The target was the carrier domain of highly reducing polyketide synthase 19 from Pyricularia oryzae.

Target sequence: AVAAQALELVADKFSNLVLVPRDRLDLLRPLSDVGVDSMLAAEFRGWIYQQLKVNVPYLTMLASTTTLTMLSELIAGKL

Starting antibody Fv, numbered sequentially along its heavy (H:) and light (L:) chains: VH: QVQLQESGAEVMKPGASVKISCKATGYTFTDDETEWMKQRPGGGLEYIGEILPIAGDTYYNEKFKGKATFTADTSSNTAYMQLSSLTSEDSAVYYCARTGIDGYYWGQGTTLTVSS VL: DIELTQSPATLSVTPGDSVSLSCRASQSIGSQLHWYQQKSHEPPRLLIKYADELESGIPSRFSGSGSGTDFTLSINSVETEDFGMYFCGQDYDLPLTFGGGTKLEIK

Predicted starting complex, target first:
Amino acid sequence: AVAAQALELVADKFSNLVLVPRDRLDLLRPLSDVGVDSMLAAEFRGWIYQQLKVNVPYLTMLASTTTLTMLSELIAGKL
Amino acid sequence: QVQLQESGAEVMKPGASVKISCKATGYTFTDDETEWMKQRPGGGLEYIGEILPIAGDTYYNEKFKGKATFTADTSSNTAYMQLSSLTSEDSAVYYCARTGIDGYYWGQGTTLTVSS
Amino acid sequence: DIELTQSPATLSVTPGDSVSLSCRASQSIGSQLHWYQQKSHEPPRLLIKYADELESGIPSRFSGSGSGTDFTLSINSVETEDFGMYFCGQDYDLPLTFGGGTKLEIK
């Protein structure tokens, strides 16, 4: 539903940012484990706000437990 | 609405440690971040750092590494900042703020006076 | 660290005047610049988020503009309750940083 739609948007953008094909993304691996640096995090947070008007705080995005699935659920809960 | 209640004013001697608390009441997100700020009299705001309680992740501004230590208790929705080895330079008002996905909430501030 | 430079340091005006406050970032921060008002012995109060979005409950005489490195807070027809300190702050990257402030005072 809303969470699944959010996941598709967020995962598609993330795929482009980290240059990993959409079908090779691990939706259950924390973003911090794939080596996302502060510049990528800042760009992703900015895009999410511009597209969806949801503020994702910095530590929330890079927390040791935050996956694309969890991020998408968090965003969907604010839509 | 979320309301942030900080612990009361403190008067401390140089060399001591102090622990300031910040409790959210009203509405609570378990994954709220807590930021800590310092403001000396007549001065601007300085960011000390922040904690994400549910994951335990922290970030410390380099200027405050070794000075500040963050902890949190998710069951009581309370964040803590400990300041160690106090000097007169630590005399300031300390604010907590909680960043929700849809806004910022600030505590009323805790005045710390370090006098010899 | 991203430096925010506010100008002027002090702005002396008469109620009814219109004013503009400047905040300049040392690198592009997109629109992730927020404006705060602070009165004596009070915590900061958010006025404008994301450069130009008026926070709920803030009078419409406040407005913001800018993106990238140059940002402006405008107050149309200053009222007596508007006197105090104004800070810009950015959350584009850690550490969070704030400008040095502009004091708005009665002439």
């Amino acid at each position: 539903a809303v969470a699944a739609q959010a996941l598709e948007l967020v995962a598609d953008k993330f795929s482009n940012l980290v240059l990993v094909p959409r079908d090779r993304l691990d939706l259950l691996r924390p973003l911090s484990d794939v080596g996302v640096d502060s510049m990528l995090a800042a760009e992703f947070r900015g895009w999410i706000y511009q597209q969806l008007k949801v503020n994702v705080p910095y530590l929330t995005m890079l927390a040791s437990t935050t996956t694309l699935t969890m991020l998408s659920e968090l965003i969907a809960g604010k839509l | 609405q979320v309301q942030l209640q900080e612990s009361g004013a403190e008067v401390m001697k140089p060399g001591a440690s102090v622990k300031i608390s910040c409790k959210a009441t009203g509405y609570t997100f378990t994954d709220d971040e807590t930021e800590w700020m310092k403001q000396r009299p007549g001065g601007g705001l300085e960011y000390i750092g922040e904690i994400l309680p549910i994951a335990g992740d922290t970030y410390y501004n380099e200027k405050f590494k070794g000075k500040a230590t963050f902890t949190a208790d998710t069951s009581s929705n309370t964040a803590y900042m400990q300041l160690s080895s106090l000097t007169s330079e630590d005399s300031a008002v300390y604010y907590c703020a909680r960043t929700g996905i849809d806004g910022y909430y600030w505590g009323q501030g805790t005045t710390l006076t370090v006098s010899s | 660290d991203i430096e925010l430079t506010q100008s002027p340091a002090t702005l002396s005006v008469t109620p009814g005047d219109s004013v503009s406050l400047s905040c300049r970032a040392s690198q592009s921060i997109g629109s992730q610049l927020h404006w705060y008002q602070q009165k004596s012995h009070e915590p900061p109060r958010l006025l404008i988020k994301y450069a130009d979005e008026l926070e709920s409950g803030i009078p419409s005489r406040f407005s913001g503009s800018g993106s990238g490195t140059d940002f402006t807070l405008s107050i149309n027809s200053v009222e007596t309750e508007d006197f105090g300190m104004y800070f810009c702050g950015q959350d584009y990257d850690l550490p969070l940083t704030f400008g040095g402030g502009t004091k708005l005072e009665i002439k």

All structures and binding outcomes described here were predicted by computation, and none was measured in an assay.

## Step 1: H:F29E/H:D57W

The predicted verdict on H:F29E/H:D57W was greatly reduced binding. In the starting design, which served as the template, H:Asp57 of CDR-H2 lay against target Ala63 and hydrogen-bonded to the Ser64 backbone, while H:Phe29 of CDR-H1 made no lasting target contact. The variant could not be placed reliably. Tryptophan may have been too bulky, or glutamate may have unsettled a normally buried position, but the effects could not be separated.

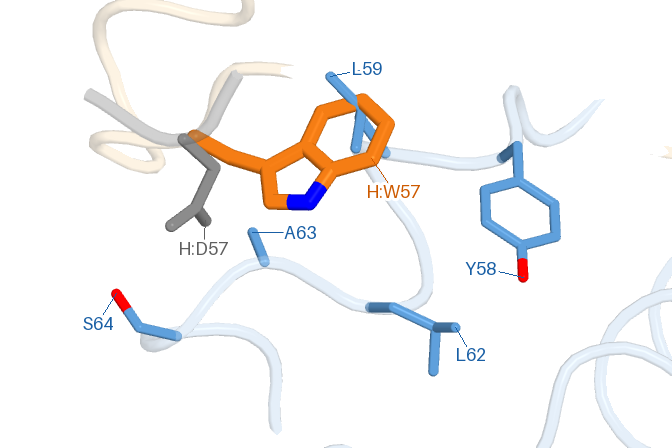
H:D57W overlaid on the template's pose, with the old side chain in gray, the new one in orange, and target Tyr58, Leu59, Leu62, Ala63 and Ser64 in blue. The close-ups each come from a single predicted structure, whose polar contacts are dashed; the text goes by what most predictions agree on, which may be fewer bonds.

## Step 2: H:L52I/L:Y50L

All told, the H:L52I/L:Y50L variant was predicted to bind far more weakly and was discarded. H:Leu52 of CDR-H2 had rested on target Leu59, and L:Tyr50 of CDR-L2 had met target Tyr49 while hydrogen-bonding to Asn55. No dependable model of the new complex emerged. Leucine lacks tyrosine's ring and hydroxyl, and isoleucine branches closer to the backbone than leucine, so either mutation could have spoiled the fit.

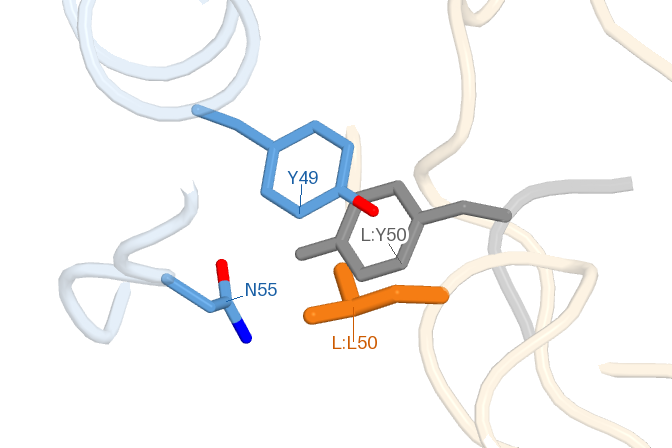
L:Y50L beside target Tyr49 and Asn55.

## Step 3: L:L94H

For predicted binding to the target, L:L94H was inconsequential, and the template kept its leucine. Both side chains at this CDR-L3 position packed against target Tyr58, suggesting that an imidazole ring could stand in for an aliphatic group. A new hydrogen bond from H:Glu33 to the backbone of the same tyrosine brought no evident advantage.

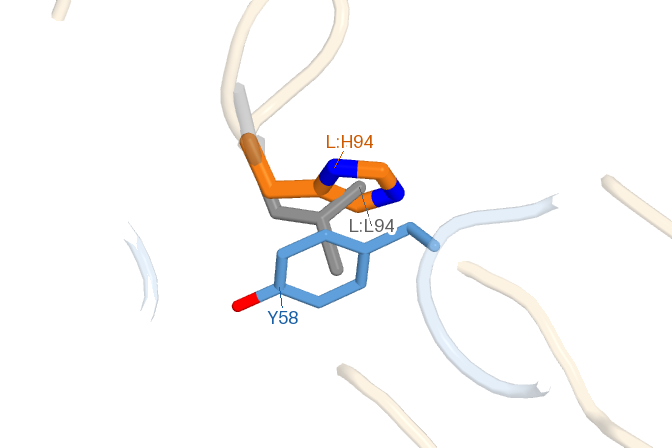
L:L94H next to target Tyr58.

## Step 4: H:I101W

Introducing H:I101W raised predicted binding, and the variant became the template. In CDR-H3, H:Ile101 had reached only the target's helical residues Leu74 and Lys78. Tryptophan kept these contacts, extended to Val54, Val56, Pro57, Thr60 and Ile75, and formed a backbone-to-backbone hydrogen bond with Asn55. The broad indole probably filled a largely hydrophobic hollow between loop and helix that isoleucine could not span, outweighing the loss of a hydrogen bond from H:Glu33 to the target Leu59 backbone.

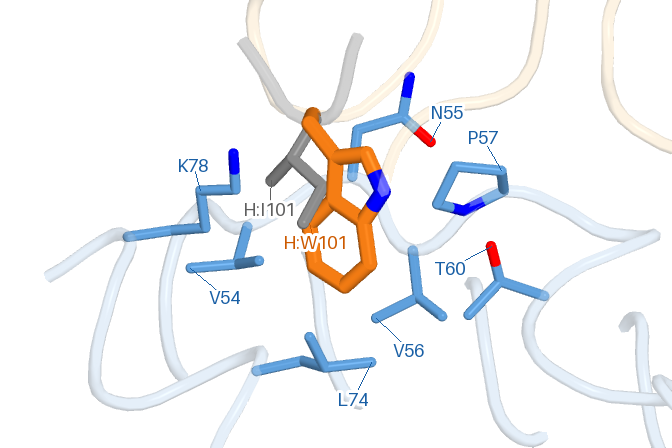
H:I101W among target Val54, Asn55, Val56, Pro57, Thr60, Leu74 and Lys78.

## Step 5: L:D91L

With L:D91L introduced, the modelled affinity held steady, and the template was retained. L:Asp91 of CDR-L3 had engaged target Arg45 through both a salt bridge and its own backbone. Leucine gave up the charge pairing but preserved the backbone hydrogen bond. The salt bridge therefore seemed to contribute little, as often happens when charged groups must shed water to pair.

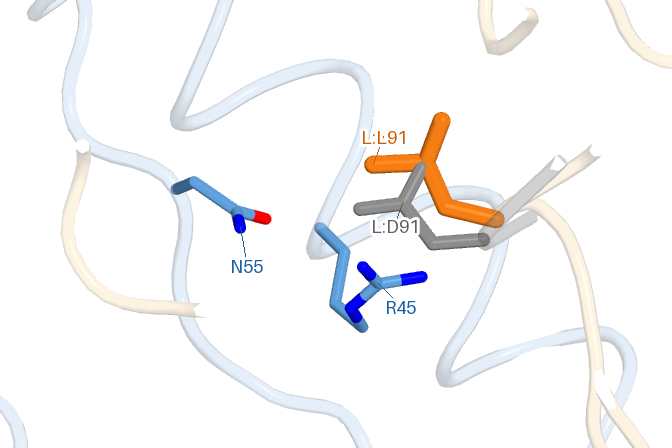
L:D91L with target Arg45 and Asn55.

## Step 6: H:E33S/L:Y50H

The computed verdict on H:E33S/L:Y50H was improved binding, and both mutations entered the template. H:Glu33 of CDR-H1 had contacted target Pro57, Leu59 and Thr60, hydrogen-bonding to the last, whereas serine merely grazed Leu59. L:His50 stayed against target Tyr49 and Asn55 without the tyrosine's hydrogen bond. H:Asp102 now packed against Asn55 and hydrogen-bonded to it, and H:Ala55 reached target Thr65, while the H:Leu52 contact with Leu59 and the L:Asp91 salt bridge disappeared.

Removing a carboxylate from partly nonpolar surroundings may have helped, as may the rearrangement around Asn55, but neither mutation was tested alone.

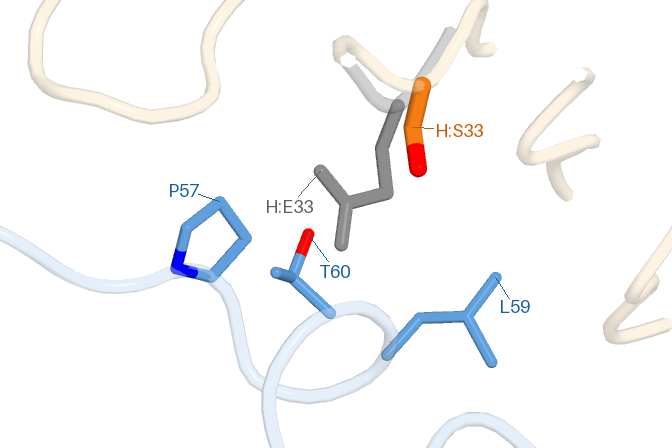
H:E33S near target Pro57, Leu59 and Thr60.

## Step 7: H:D57L/L:H50Y

All told, the H:D57L/L:H50Y variant bound more weakly in the prediction and was set aside. H:Leu57 touched target Leu59 and Ala63 but lost the aspartate's hydrogen bonding to Ser64. The restored L:Tyr50 bonded to target Asn55 again, as did the H:Thr99 backbone, while H:Asp102 let go of that residue and H:Ala55 left Thr65. Added packing around Leu59 apparently failed to compensate, although the decline could not be assigned to either mutation.

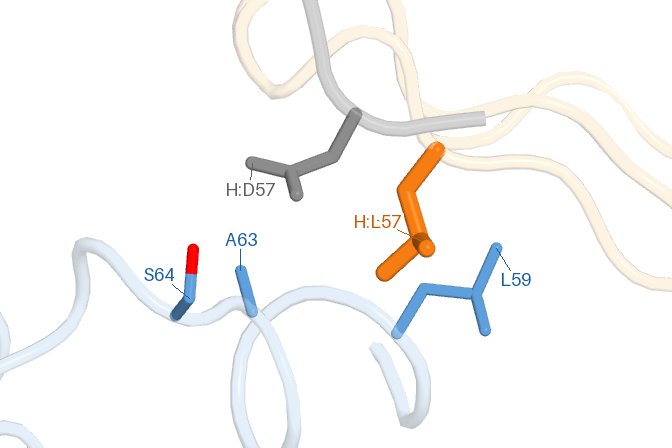
H:D57L alongside target Leu59, Ala63 and Ser64.

## Step 8: H:T58W

For modelled binding, H:T58W made little difference and was not adopted. Threonine and tryptophan alike only brushed target Leu59 from this CDR-H2 position. Nearby, H:Leu52 settled against target Leu59 and Thr60, and H:Ala55 exchanged its packing with Thr65 for a backbone hydrogen bond. A large aromatic side chain seemed to offer nothing where it had no hollow to occupy.

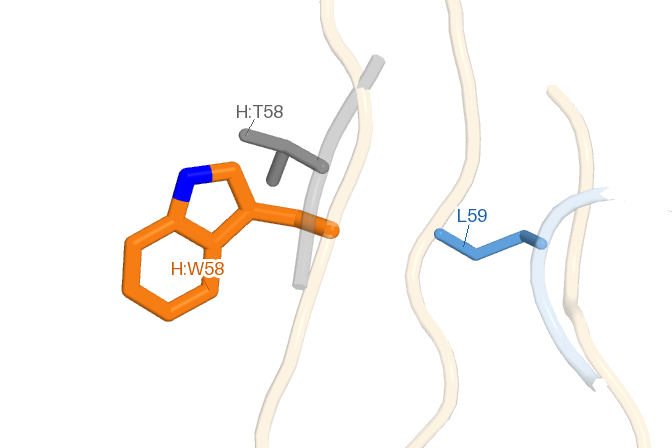
H:T58W with target Leu59.

## Step 9: H:D57Y

Introducing H:D57Y lowered predicted binding, so the aspartate stayed. Tyrosine preserved the hydrogen bonding to target Ser64 and lay against Leu59, Ala63 and Ser64, so its own contacts did not explain the decline. Farther away, H:Tyr104 bonded to target Asn55 and the L:Asp91 salt bridge returned, but H:Asp102 lost its bond to Asn55 and H:Ala55 parted from Thr65. The same losses had occurred in step 7, suggesting that a larger residue here might shift the antibody's seating.

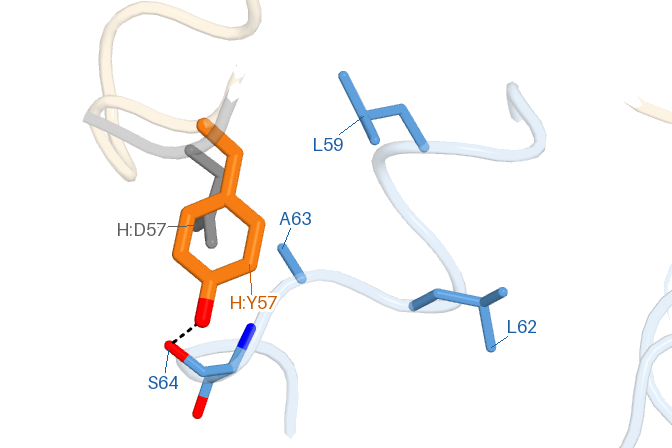
H:D57Y beside target Leu59, Leu62, Ala63 and Ser64.

## Step 10: H:R98Y

With H:R98Y introduced, the computed affinity stayed about level, and the template was unchanged. H:Arg98 of CDR-H3 had placed a positive charge near target Lys78. Tyrosine replaced that pairing with a hydrogen bond, and H:Tyr59 gained contact with target Leu59. These changes looked favorable, and the contacts left the lack of benefit unexplained.

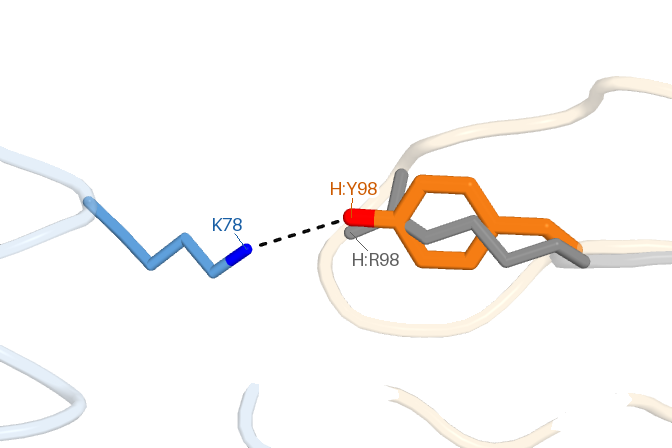
H:R98Y near target Lys78.

## Step 11: L:D93R

The predicted verdict on L:D93R was essentially unchanged binding, and it was not carried forward. L:Asp93 of CDR-L3 had scarcely reached target Tyr58. Arginine lay against that ring and hydrogen-bonded to target Ser38, while L:Asp91 regained its salt bridge with Arg45. The cost of ordering a long, flexible side chain may have offset these gains.

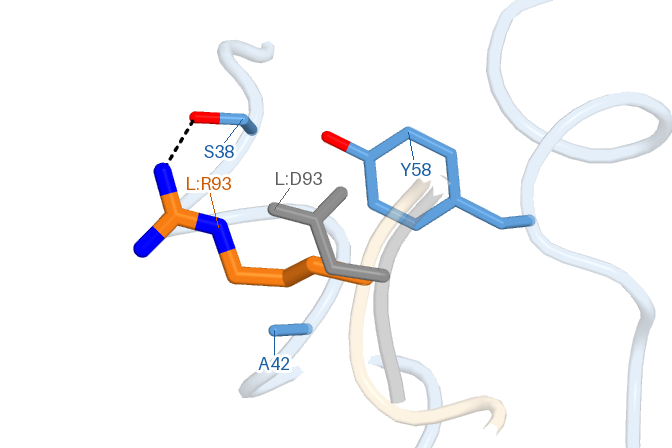
L:D93R with target Ser38, Ala42 and Tyr58.

## Step 12: L:D93Q

All told, the L:D93Q variant was expected to bind much like the template, which was kept. Glutamine remained as peripheral as aspartate, only skimming target Arg45 and Tyr58. The L:Asp91 salt bridge and the H:Leu52 contact with Leu59 returned, while H:Ala55 and H:Trp101 lost touch with target Thr65 and Thr60, respectively. Charge at this position appeared to matter little.

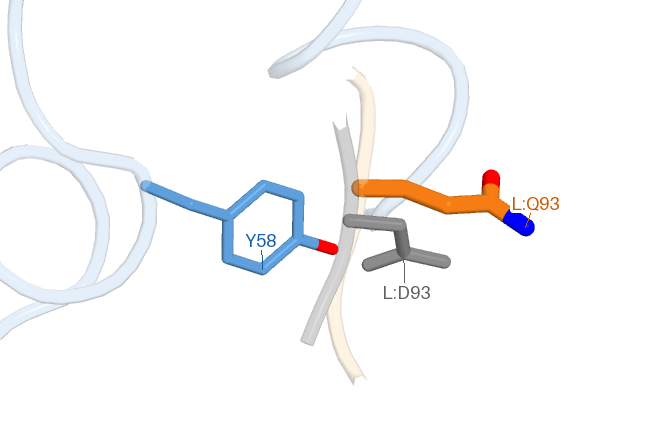
L:D93Q next to target Tyr58.

## Step 13: H:Y104F/L:D93N

For computed binding, H:Y104F/L:D93N was of little consequence, and neither mutation was retained. H:Tyr104 of CDR-H3 had made a marginal contact with target Asn55 that phenylalanine did not sustain. L:Asn93 went beyond the aspartate's light touch, packing against target Tyr58 and hydrogen-bonding to it. Elsewhere, H:Asp32 lost its salt bridge with target Lys78, and H:Trp101 its contact with Thr60. These changes were presumably small or cancelled out.

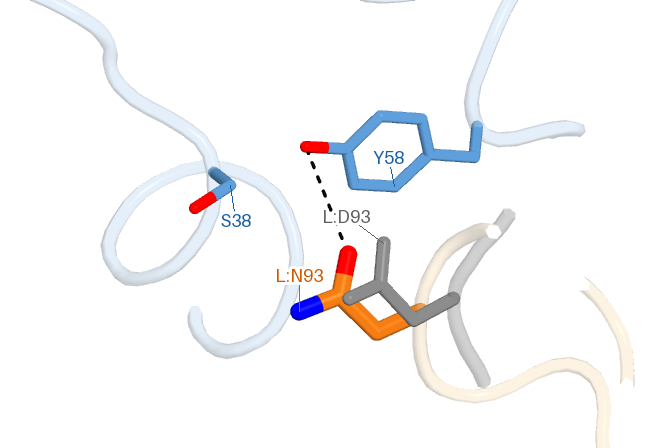
L:D93N alongside target Ser38 and Tyr58.

## Step 14: L:D91P

Introducing L:D91P lowered modelled binding, and the variant was dropped. Proline kept the backbone hydrogen bond to target Arg45 but lost the bond that L:Asp91 made to Asn55 in this template. L:Asp93 gained a bond to target Tyr58, and the H:Asp32 salt bridge broke, as it had without net penalty in step 13. Since leucine had been tolerated on an earlier template, the cause may have been proline's constraint on the loop or a newly acquired reliance on the Asn55 bond.

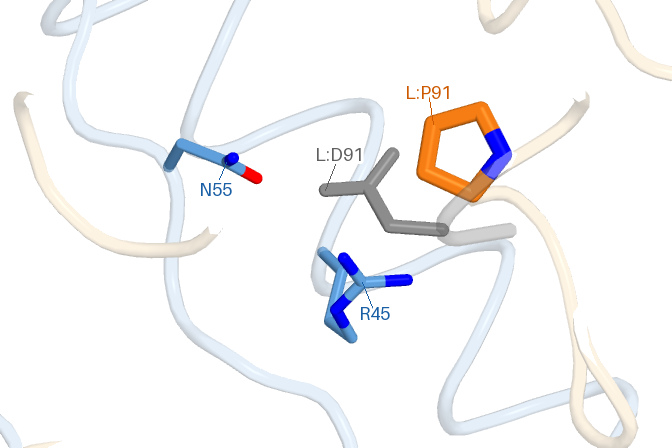
L:D91P beside target Arg45 and Asn55.

## Step 15: H:D102E

With H:D102E introduced, the predicted affinity fell, and the template stood. H:Asp102 of CDR-H3 had nestled against target Asn55 and hydrogen-bonded to it, whereas glutamate made only glancing contact with Lys78. Recovery of the H:Leu52 packing and the L:Asp91 salt bridge did not make up the difference. Because the charge was conserved, the extra methylene probably carried the carboxylate out of bonding position.

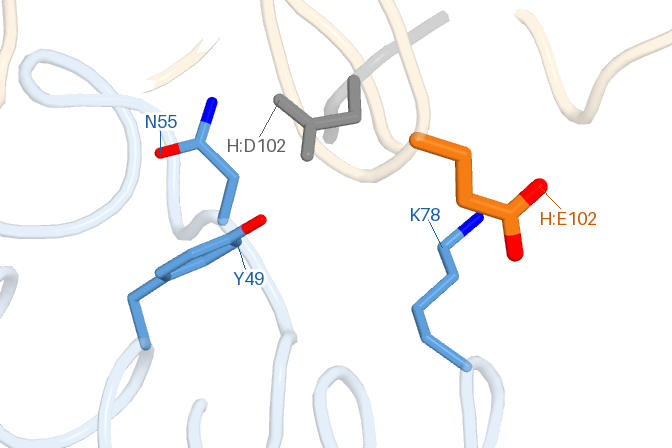
H:D102E with target Tyr49, Asn55 and Lys78.

## The resulting design

The best design was the template established in step 6, carrying H:E33S/H:I101W/L:Y50H. It was predicted to bind far better than the starting antibody, and its interface was modelled with confidence.

Final sequence: VH: QVQLQESGAEVMKPGASVKISCKATGYTFTDDSTEWMKQRPGGGLEYIGEILPIAGDTYYNEKFKGKATFTADTSSNTAYMQLSSLTSEDSAVYYCARTGWDGYYWGQGTTLTVSS VL: DIELTQSPATLSVTPGDSVSLSCRASQSIGSQLHWYQQKSHEPPRLLIKHADELESGIPSRFSGSGSGTDFTLSINSVETEDFGMYFCGQDYDLPLTFGGGTKLEIK

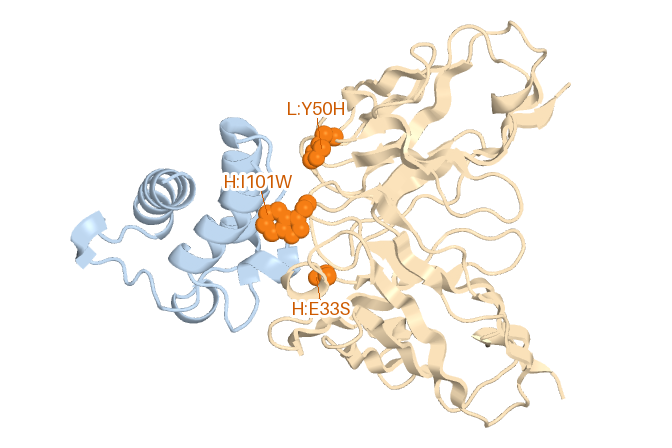
The whole final complex, with the target in pale blue, the antibody in pale orange and the side chains changed from the start as orange spheres.

The predictions most clearly favored a large aromatic residue, H:Trp101, between the target's Val54 to Pro57 loop and its Leu74 to Lys78 helical face. Around it they favored short polar side chains, with H:Asp102 at target Asn55 and H:Asp57 at Ala63 and Ser64, together with the combination of a small H:Ser33 and L:His50. The light chain completed the interface: the backbones of L:Asp91 and L:Tyr92 held target Arg45, L:His50 and L:Glu53 met Tyr49, and L:Leu94, for which histidine could substitute, covered Tyr58.

The predictions disfavored lengthening H:Asp102, placing bulky residues at H:57 and putting proline at L:91, while the pairs H:F29E/H:D57W and H:L52I/L:Y50L suffered the largest setbacks. The substitutions tried at H:58, H:98 and L:93 offered no net gain. Overall, the models favored filling the hydrophobic hollow and preserving the close polar fit around target Asn55 over adding contacts at the rim.